# Shaping a nanobody against a CheW-like domain

The target was a CheW-like domain-containing protein from Aurantimonadaceae, possibly a single domain of it. The site lay mostly on its strands, which offered hydrophobic side chains, charged groups and accessible backbone. The binder was a 121-residue nanobody, which met this surface with its three CDR loops and part of its framework.

Target sequence: MSQITETNDPSLQDYLTVALGDDLFGIKVALVHEVLDPPAMTRVPNAPAFAPGLVNVRGNVLPLIDLRNRFGMEPTTDTESTRLIVSEVAAAGETFHVGIKTDAVFEVIHVRAAEVEAMPEYGTRWPSRYLDGVVRQDGRFVVLLDVERLLEDA

Starting nanobody: QVQLVESGGGLVQAGGSLRLSCAASGFTLSNLVLHWYRQAPGKEREWVAAIIVATGHTTYADSVKGRFTISRDNAKNTVYLQMNSLKPEDTAVYYCNVERAWRYGGGKGYWGQGTQVTVSS

Here is the predicted structure of the unmutated complex.
């Protein structure tokens, strides 16, 4: 039986898995427009720490989101595995793109709604308001991000 | 057994074209992000392009934009790199790479053995 990636099952959601350190996260793949090596960031004075600057992606300037800062994680340096994820977000009736820098990008996983668990049981660092939840995949927890909620001023 | 195999390299005159293939066996590409890299002698490996195979979205390095195009054929479990308007600077060994599968531990994921592209002036 092949994978169900092409079905219109509303109980199934696909997530692109990414790493921050030893932790796995998921971003809804339908919102992911590009995966590329990170371009240089231009720092914006007085920007929030979790959104410190801008990146130029093929002539389009977008805010860069620092997930490590958002989650209180230690900063890191880029490696050959570091990737920028260009994700669509919607706010106030407008659609725009943000860049999300990750330590690594892995495969797309297929998540059934029934498999998703609430974060308070599994997480102390990742506030549930930023998440769709958490899922277990092959013995590892994958923290499912809601990118739009990550961008809210808290 | 898990393999990525590149093919389609060769010698070509500047301005010419080549199509590279990256065929997977032992696993399915449809859930993966696939990258093309290249490495010229004495230089560091350079990222060239990527495809999110599940959606078909593609991204290219500035040095190849407008000249290179990734396509996929899920029925053949293969991704292609069409290289047009080739320049001597494109001379390199080209590698396909799928992002490392976290289920199999750390590292750089699966790599092919590479295929040589030589562009003569």
């Amino acid at each position: 039986m092949s994978q169900i990636t092409e079905t219109n099952d509303p109980s199934l959601q696909d997530y692109l898995t990414v790493a921050l350190g030893d932790d796995l996260f998921g971003i809804k793949v339908a919102l992911v427009h590009e995966v590329l090596d990170p371009p240089a960031m231009t720092r914006v004075p007085n920007a929030p720490a979790f959104a410190p600057g801008l990146v130029n992606v093929r002539g389009n300037v977008l805010p860069l989101i620092d997930l490590r800062n958002r989650f209180g994680m230690e900063p890191t340096t880029d490696t050959e595995s570091t990737r920028l994820i260009v994700s669509e977000v919607a706010a106030a009736g407008e659609t725009f793109h943000v860049g999300i820098k990750t330590d690594a990008v892995f495969e797309v996983i297929h998540v059934r709604a029934a498999e998703v668990e609430a974060m308070p049981e599994y997480g102390t660092r990742w506030p549930s308001r930023y998440l769709d939840g958490v899922v277990r995949q092959d013995g590892r927890f994958v923290v499912l991000l809601d990118v739009e909620r990550l961008l809210e001023d808290a | 057994q898990v393999q990525l195999v590149e093919s389609g390299g060769g010698l070509v005159q500047a301005g010419g074209s080549l199509r590279l293939s990256c065929a997977a066996s032992g696993f399915t590409l449809s859930n993966l992000v696939l990258h093309w890299y290249r490495q010229a002698p004495g230089k560091e490996r350079e990222w060239v392009a990527a495809i999110i195979v599940a959606t078909g979205h593609t991204t290219y390095a500035d040095s190849v934009k407008g000249r290179f195009t990734i396509s996929r054929d899920n029925a053949k479990n293969t991704v292609y790199l069409q290289m047009n308007s080739l320049k001597p600077e494109d001379t390199a060994v080209y590698y396909c790479n799928v992002e490392r599968a976290w289920r199999y531990g750390g590292g750089k994921g699966y790599w092919g053995q590479g295929t040589q592209v030589t562009v003569s002036s």

Numbering runs sequentially along each chain, without an antibody scheme. Structures and binding effects alike were computed rather than measured, so they are a model's presumably reasonable guesses. Each variant was built from, and compared with, the incumbent, the best design up to that point.

## CDR1 and CDR2 against the strands

With glutamate in place of the binder's Ser30 and arginine in place of Ile52, computed binding went down. Ser30, in CDR1, had lacked a steady partner, while Ile52, in CDR2, had rested against target Val32 and Val35. The variant could not be placed reliably. A charged arginine plausibly suited those valines poorly, although the two mutations were not separated.

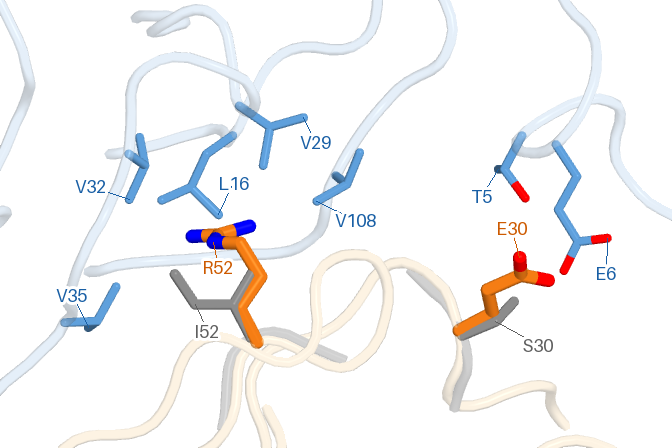
Glu30 and Arg52 (orange) replace Ser30 and Ile52 (gray), overlaid on the earlier pose, with target residues including Val32 and Val35 in blue. The close-ups each come from a single predicted structure, whose polar contacts are dashed; the text goes by what most predictions agree on, which may be fewer bonds.

Valine in place of Ile52 lowered computed binding and left the pose uncertain. Valine is hydrophobic and branched like isoleucine but one carbon smaller, which suggested that reaching target Val32 and Val35 took the right size as well as the right chemistry.

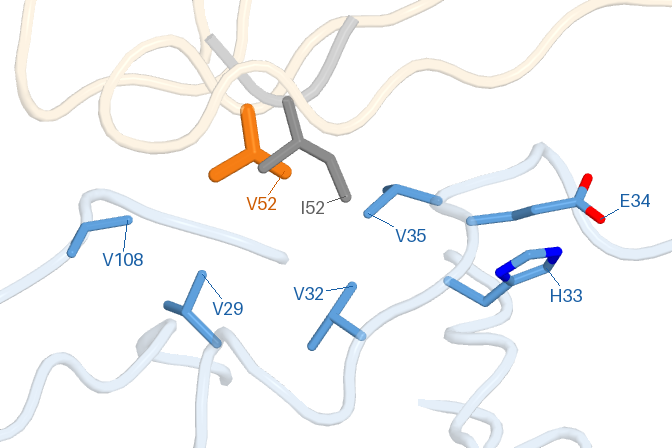
Valine in place of Ile52, with target Val29, Val32 and Val35.

Tyrosine in place of Asn31 in CDR1 sent computed binding down. Asn31 had lain against target Val108 and His110, forming a backbone-to-backbone hydrogen bond with the first and also hydrogen bonding to the second. No dependable pose emerged for tyrosine, whose ring may have been too bulky so close to the strand.

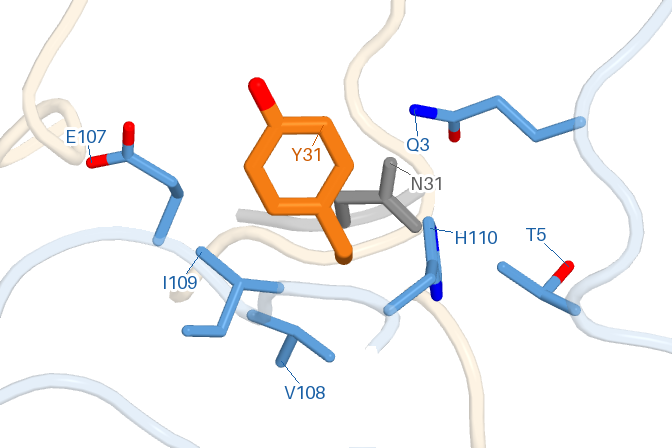
Tyrosine in place of Asn31, overlaid on the earlier pose, with target Val108 and His110.

## Along CDR3

Glutamine in place of the binder's Gly107 raised computed binding sharply, and this variant became the incumbent. Neither residue had a consistent target contact. Elsewhere, binder Glu99 gained a hydrogen bond to target Ser81 but lost its salt bridge to Arg83 and its contact with Val105, while binder Trp102 left target Phe106. These shifts did not readily explain the gain; replacing a flexible glycine may have steadied the loop.

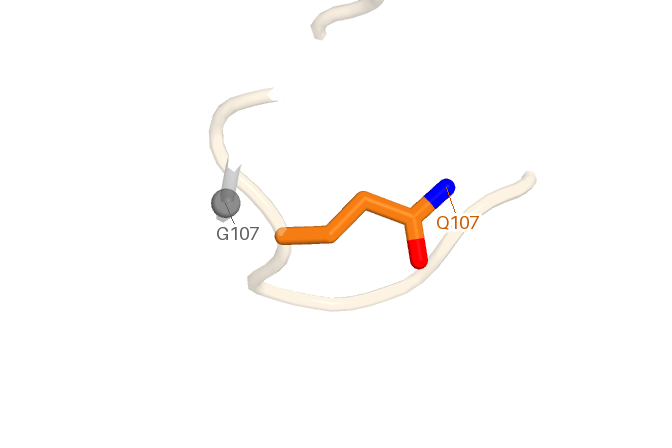
Glutamine in place of Gly107, with no target residue near enough to draw.

Computed binding fell steeply with proline in place of Glu99. The glutamate had hydrogen bonded to target Ser81 and leaned on Phe106, and the variant had no trustworthy pose. Proline cannot supply that side-chain bond, and its ring may also have distorted the loop.

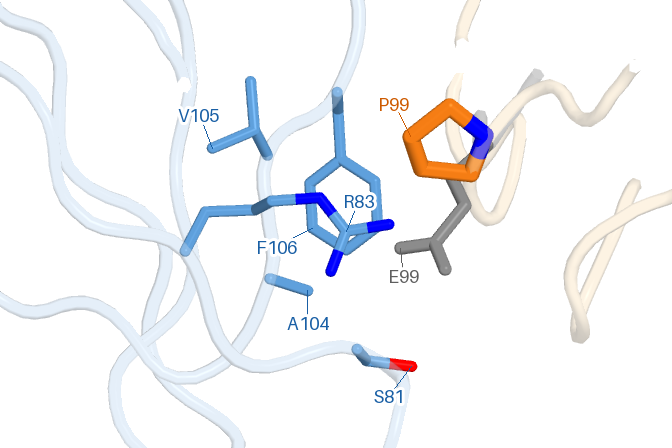
Proline in place of Glu99, with target Ser81, Arg83 and Phe106.

Isoleucine in place of Ala101 brought a large drop in computed binding. Alanine had nestled against target Leu24 and Phe106 and hydrogen bonded through its backbone to Glu107, whereas isoleucine only grazed Phe106 and Glu107. Binder Arg100 took over the Ser81 and Phe106 contacts from Glu99, which returned to target Arg83. The larger side chain apparently pushed the loop out of position.

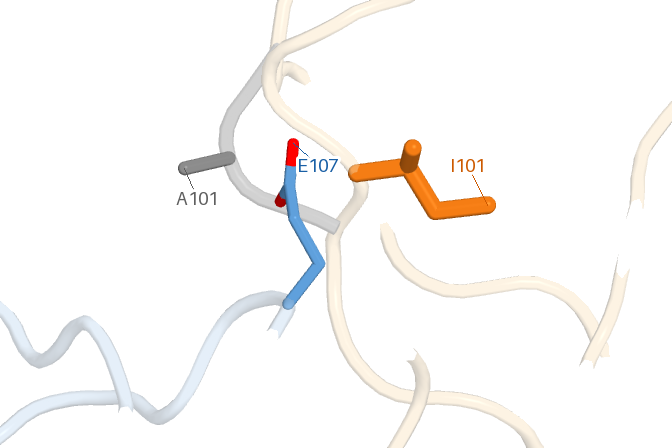
Isoleucine in place of Ala101, with target Glu107 and the old binder overlaid on the new pose.

With lysine in place of Glu99, computed binding went far down, and the complex could not be modelled with confidence. Lysine reverses the charge near target Arg83 and, like proline, has no side-chain acceptor for Ser81. Both results were consistent with a need for that acceptor.

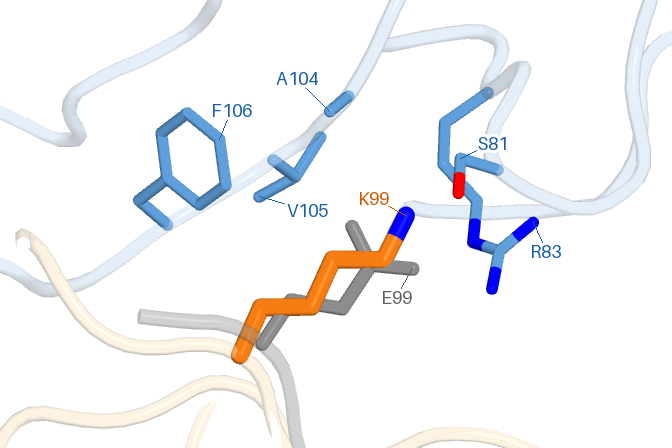
Lysine in place of Glu99, overlaid on the earlier pose, with target Ser81, Arg83 and Phe106.

## The CDR2 surface and the rim of CDR1

Leucine in place of His57, together with tyrosine in place of Thr59, cut computed binding severely. His57 had hydrogen bonded to the backbone of target Val32 and His33, and Thr59 had sat against target Glu34 and Leu36. The new pose was unreliable. Leucine's side chain cannot make those bonds and tyrosine may have crowded the strand, but either mutation could have been responsible.

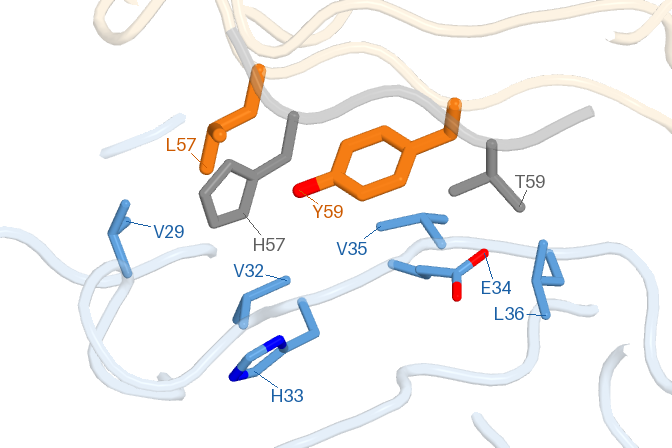
Leucine in place of His57 and tyrosine in place of Thr59, with target Val32 through Leu36.

Methionine in place of Ile52 drove computed binding far down, with no convincing placement on the target. Methionine is hydrophobic, but unbranched and flexible. Taken with arginine and valine, it suggested that target Val32 and Val35 favored isoleucine's particular shape.

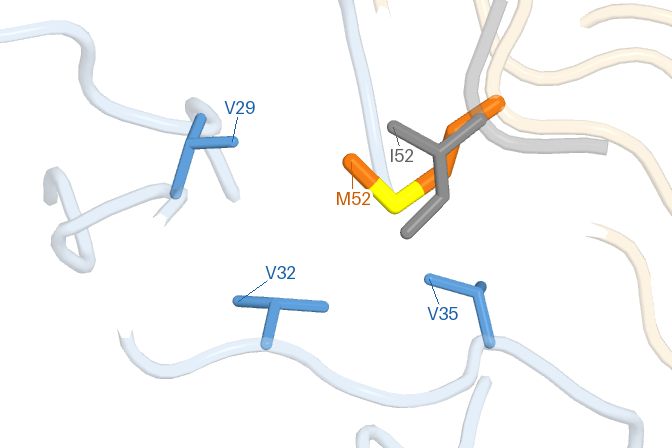
Methionine in place of Ile52, with target Val29, Val32 and Val35.

Computed binding declined with glycine in place of Ser30. Serine had only brushed target Gln3, and glycine kept no regular contact. So small a difference explained little, though a more flexible CDR1 was one possibility.

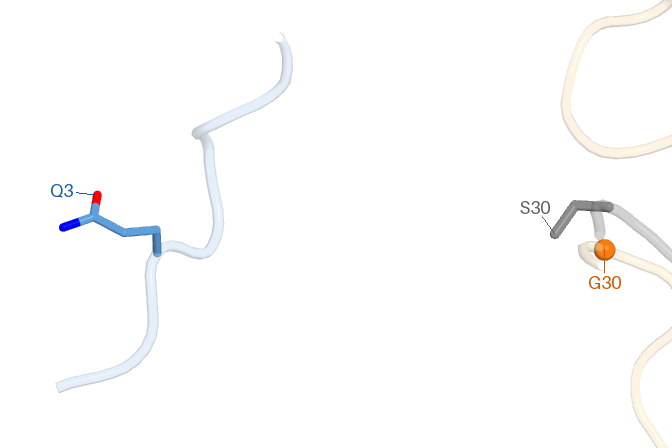
Glycine in place of Ser30, with target Gln3.

## Around target Glu107 and Val108

With isoleucine in place of Arg100 in CDR3, computed binding went up, and the mutation joined Gln107 in the incumbent. Arginine had made glancing contact with target Phe106 and Glu107; isoleucine settled against Glu107. Binder Trp102 gained a backbone hydrogen bond to that glutamate, and framework Tyr37 came against target Glu80. A compact, branched side chain may have seated the loop better, even beside an acidic residue.

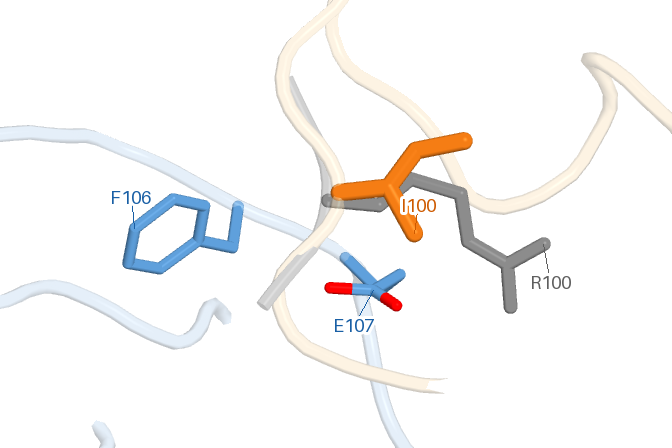
Isoleucine in place of Arg100, with target Phe106 and Glu107.

Glycine in place of Ala54 in CDR2 lowered computed binding greatly. A light touch on target Val108 gave way to equally faint ones on Gln3 and Ile4. Binder Val33 also lost target Val35, and His57 lost its bond to the backbone of target His33. Removing the methyl group may have loosened the loop and disturbed its neighbors.

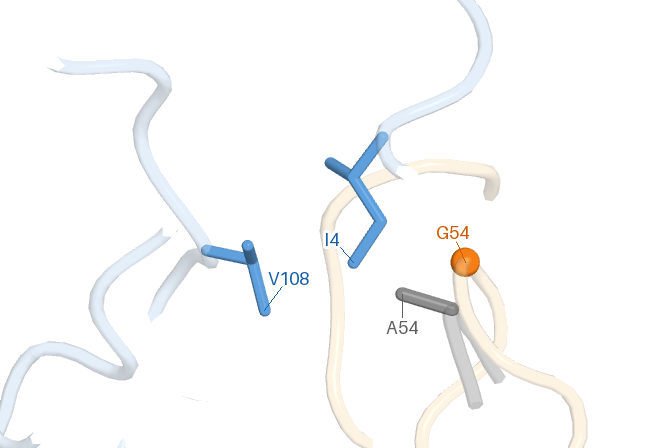
Glycine in place of Ala54, with target Ile4 and Val108.

A steep fall in computed binding followed glycine in place of Asn31. The backbone bond to target Val108 survived, but packing against Glu107 disappeared. Binder Trp102 lost its contact with target Val142 and its bond to the Gln137 backbone, and His57 lost its His33 bond, although Ala101 gained target Leu24. Backbone pairing alone seemed insufficient at this position.

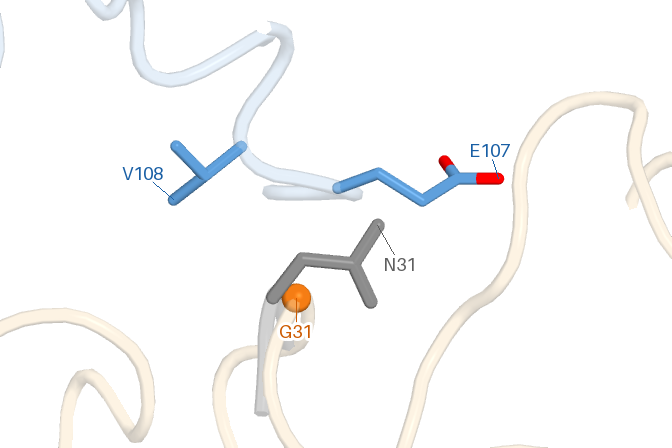
Glycine in place of Asn31, with target Glu107 and Val108.

Glutamate in place of Asn31, combined with glycine in place of Arg103 in CDR3, moved computed binding up, and both were carried forward. Glu31 kept the backbone bond to target Val108 and, instead of touching Glu107, lay against His110 and hydrogen bonded to it. Arg103 had scarcely reached target Asp138, and glycine had no steady partner. Binder Gln107 gained a hydrogen bond to target Arg140, while His57 lost its bond to target His33. A carboxylate is a plausible partner for histidine, but neither mutation was tested alone.

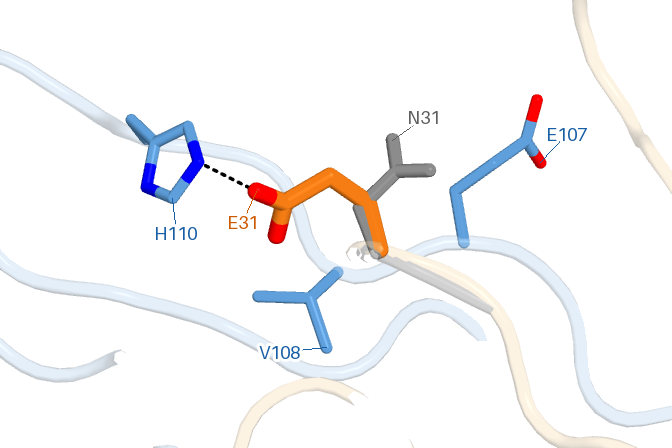
Glutamate in place of Asn31, with target Glu107, Val108 and His110.

Isoleucine in place of Ala54 left computed binding about level, so the incumbent stayed. Both side chains rested on target Val108. Binder His57 regained its bond to target His33 and packed against it, while Glu31 lost its packing on target His110. Position 54 appeared to tolerate added bulk much better than the loss of its side chain.

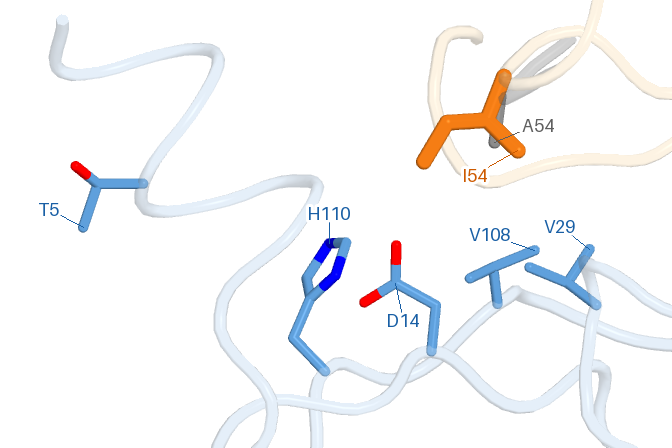
Isoleucine in place of Ala54, with target Val29, Val108 and His110.

## The interface as a whole

The best design carried Glu31, Ile100, Gly103 and Gln107, and its computed binding stood far above that of the start, with a confidently predicted interface.

Final nanobody: QVQLVESGGGLVQAGGSLRLSCAASGFTLSELVLHWYRQAPGKEREWVAAIIVATGHTTYADSVKGRFTISRDNAKNTVYLQMNSLKPEDTAVYYCNVEIAWGYGGQKGYWGQGTQVTVSS

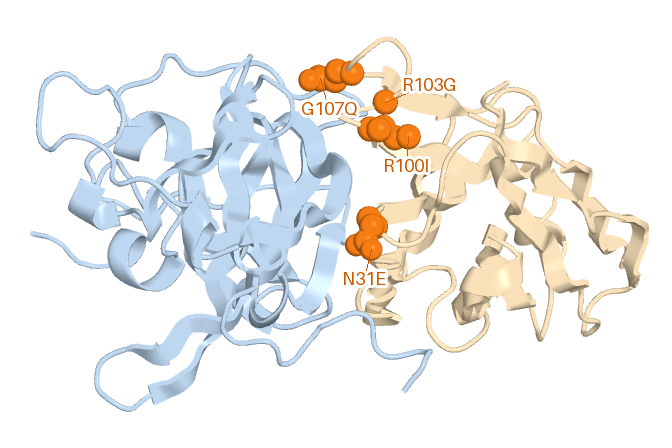
The final complex, with the target pale blue, the binder pale orange and side chains that differ from the start as orange spheres.

In CDR3, the predictions favored glutamate at 99 facing target Ser81, isoleucine at 100 against Glu107, and a small alanine at 101 beside Phe106. Binder position 107 did much better with glutamine than with glycine. Binder Trp102, never varied, lay among target residues including Leu24, Ile109 and Val142. The framework, also untested, contributed Tyr37 and Arg45 around target Arg83 and Glu80, and Trp47 on target Leu36 and Asp37.

In CDR1, they favored a polar side chain of moderate size at 31, with its backbone paired to target Val108. In CDR2, they favored isoleucine at 52 against target Val35, alanine or isoleucine at 54, and keeping the His57 and Thr59 pair, which bonded to the target's backbone. The changes to avoid, by these predictions, were glycine at binder positions 30, 31 or 54, tyrosine at 31, a differently shaped side chain at 52, proline or lysine at 99, and extra bulk at 101.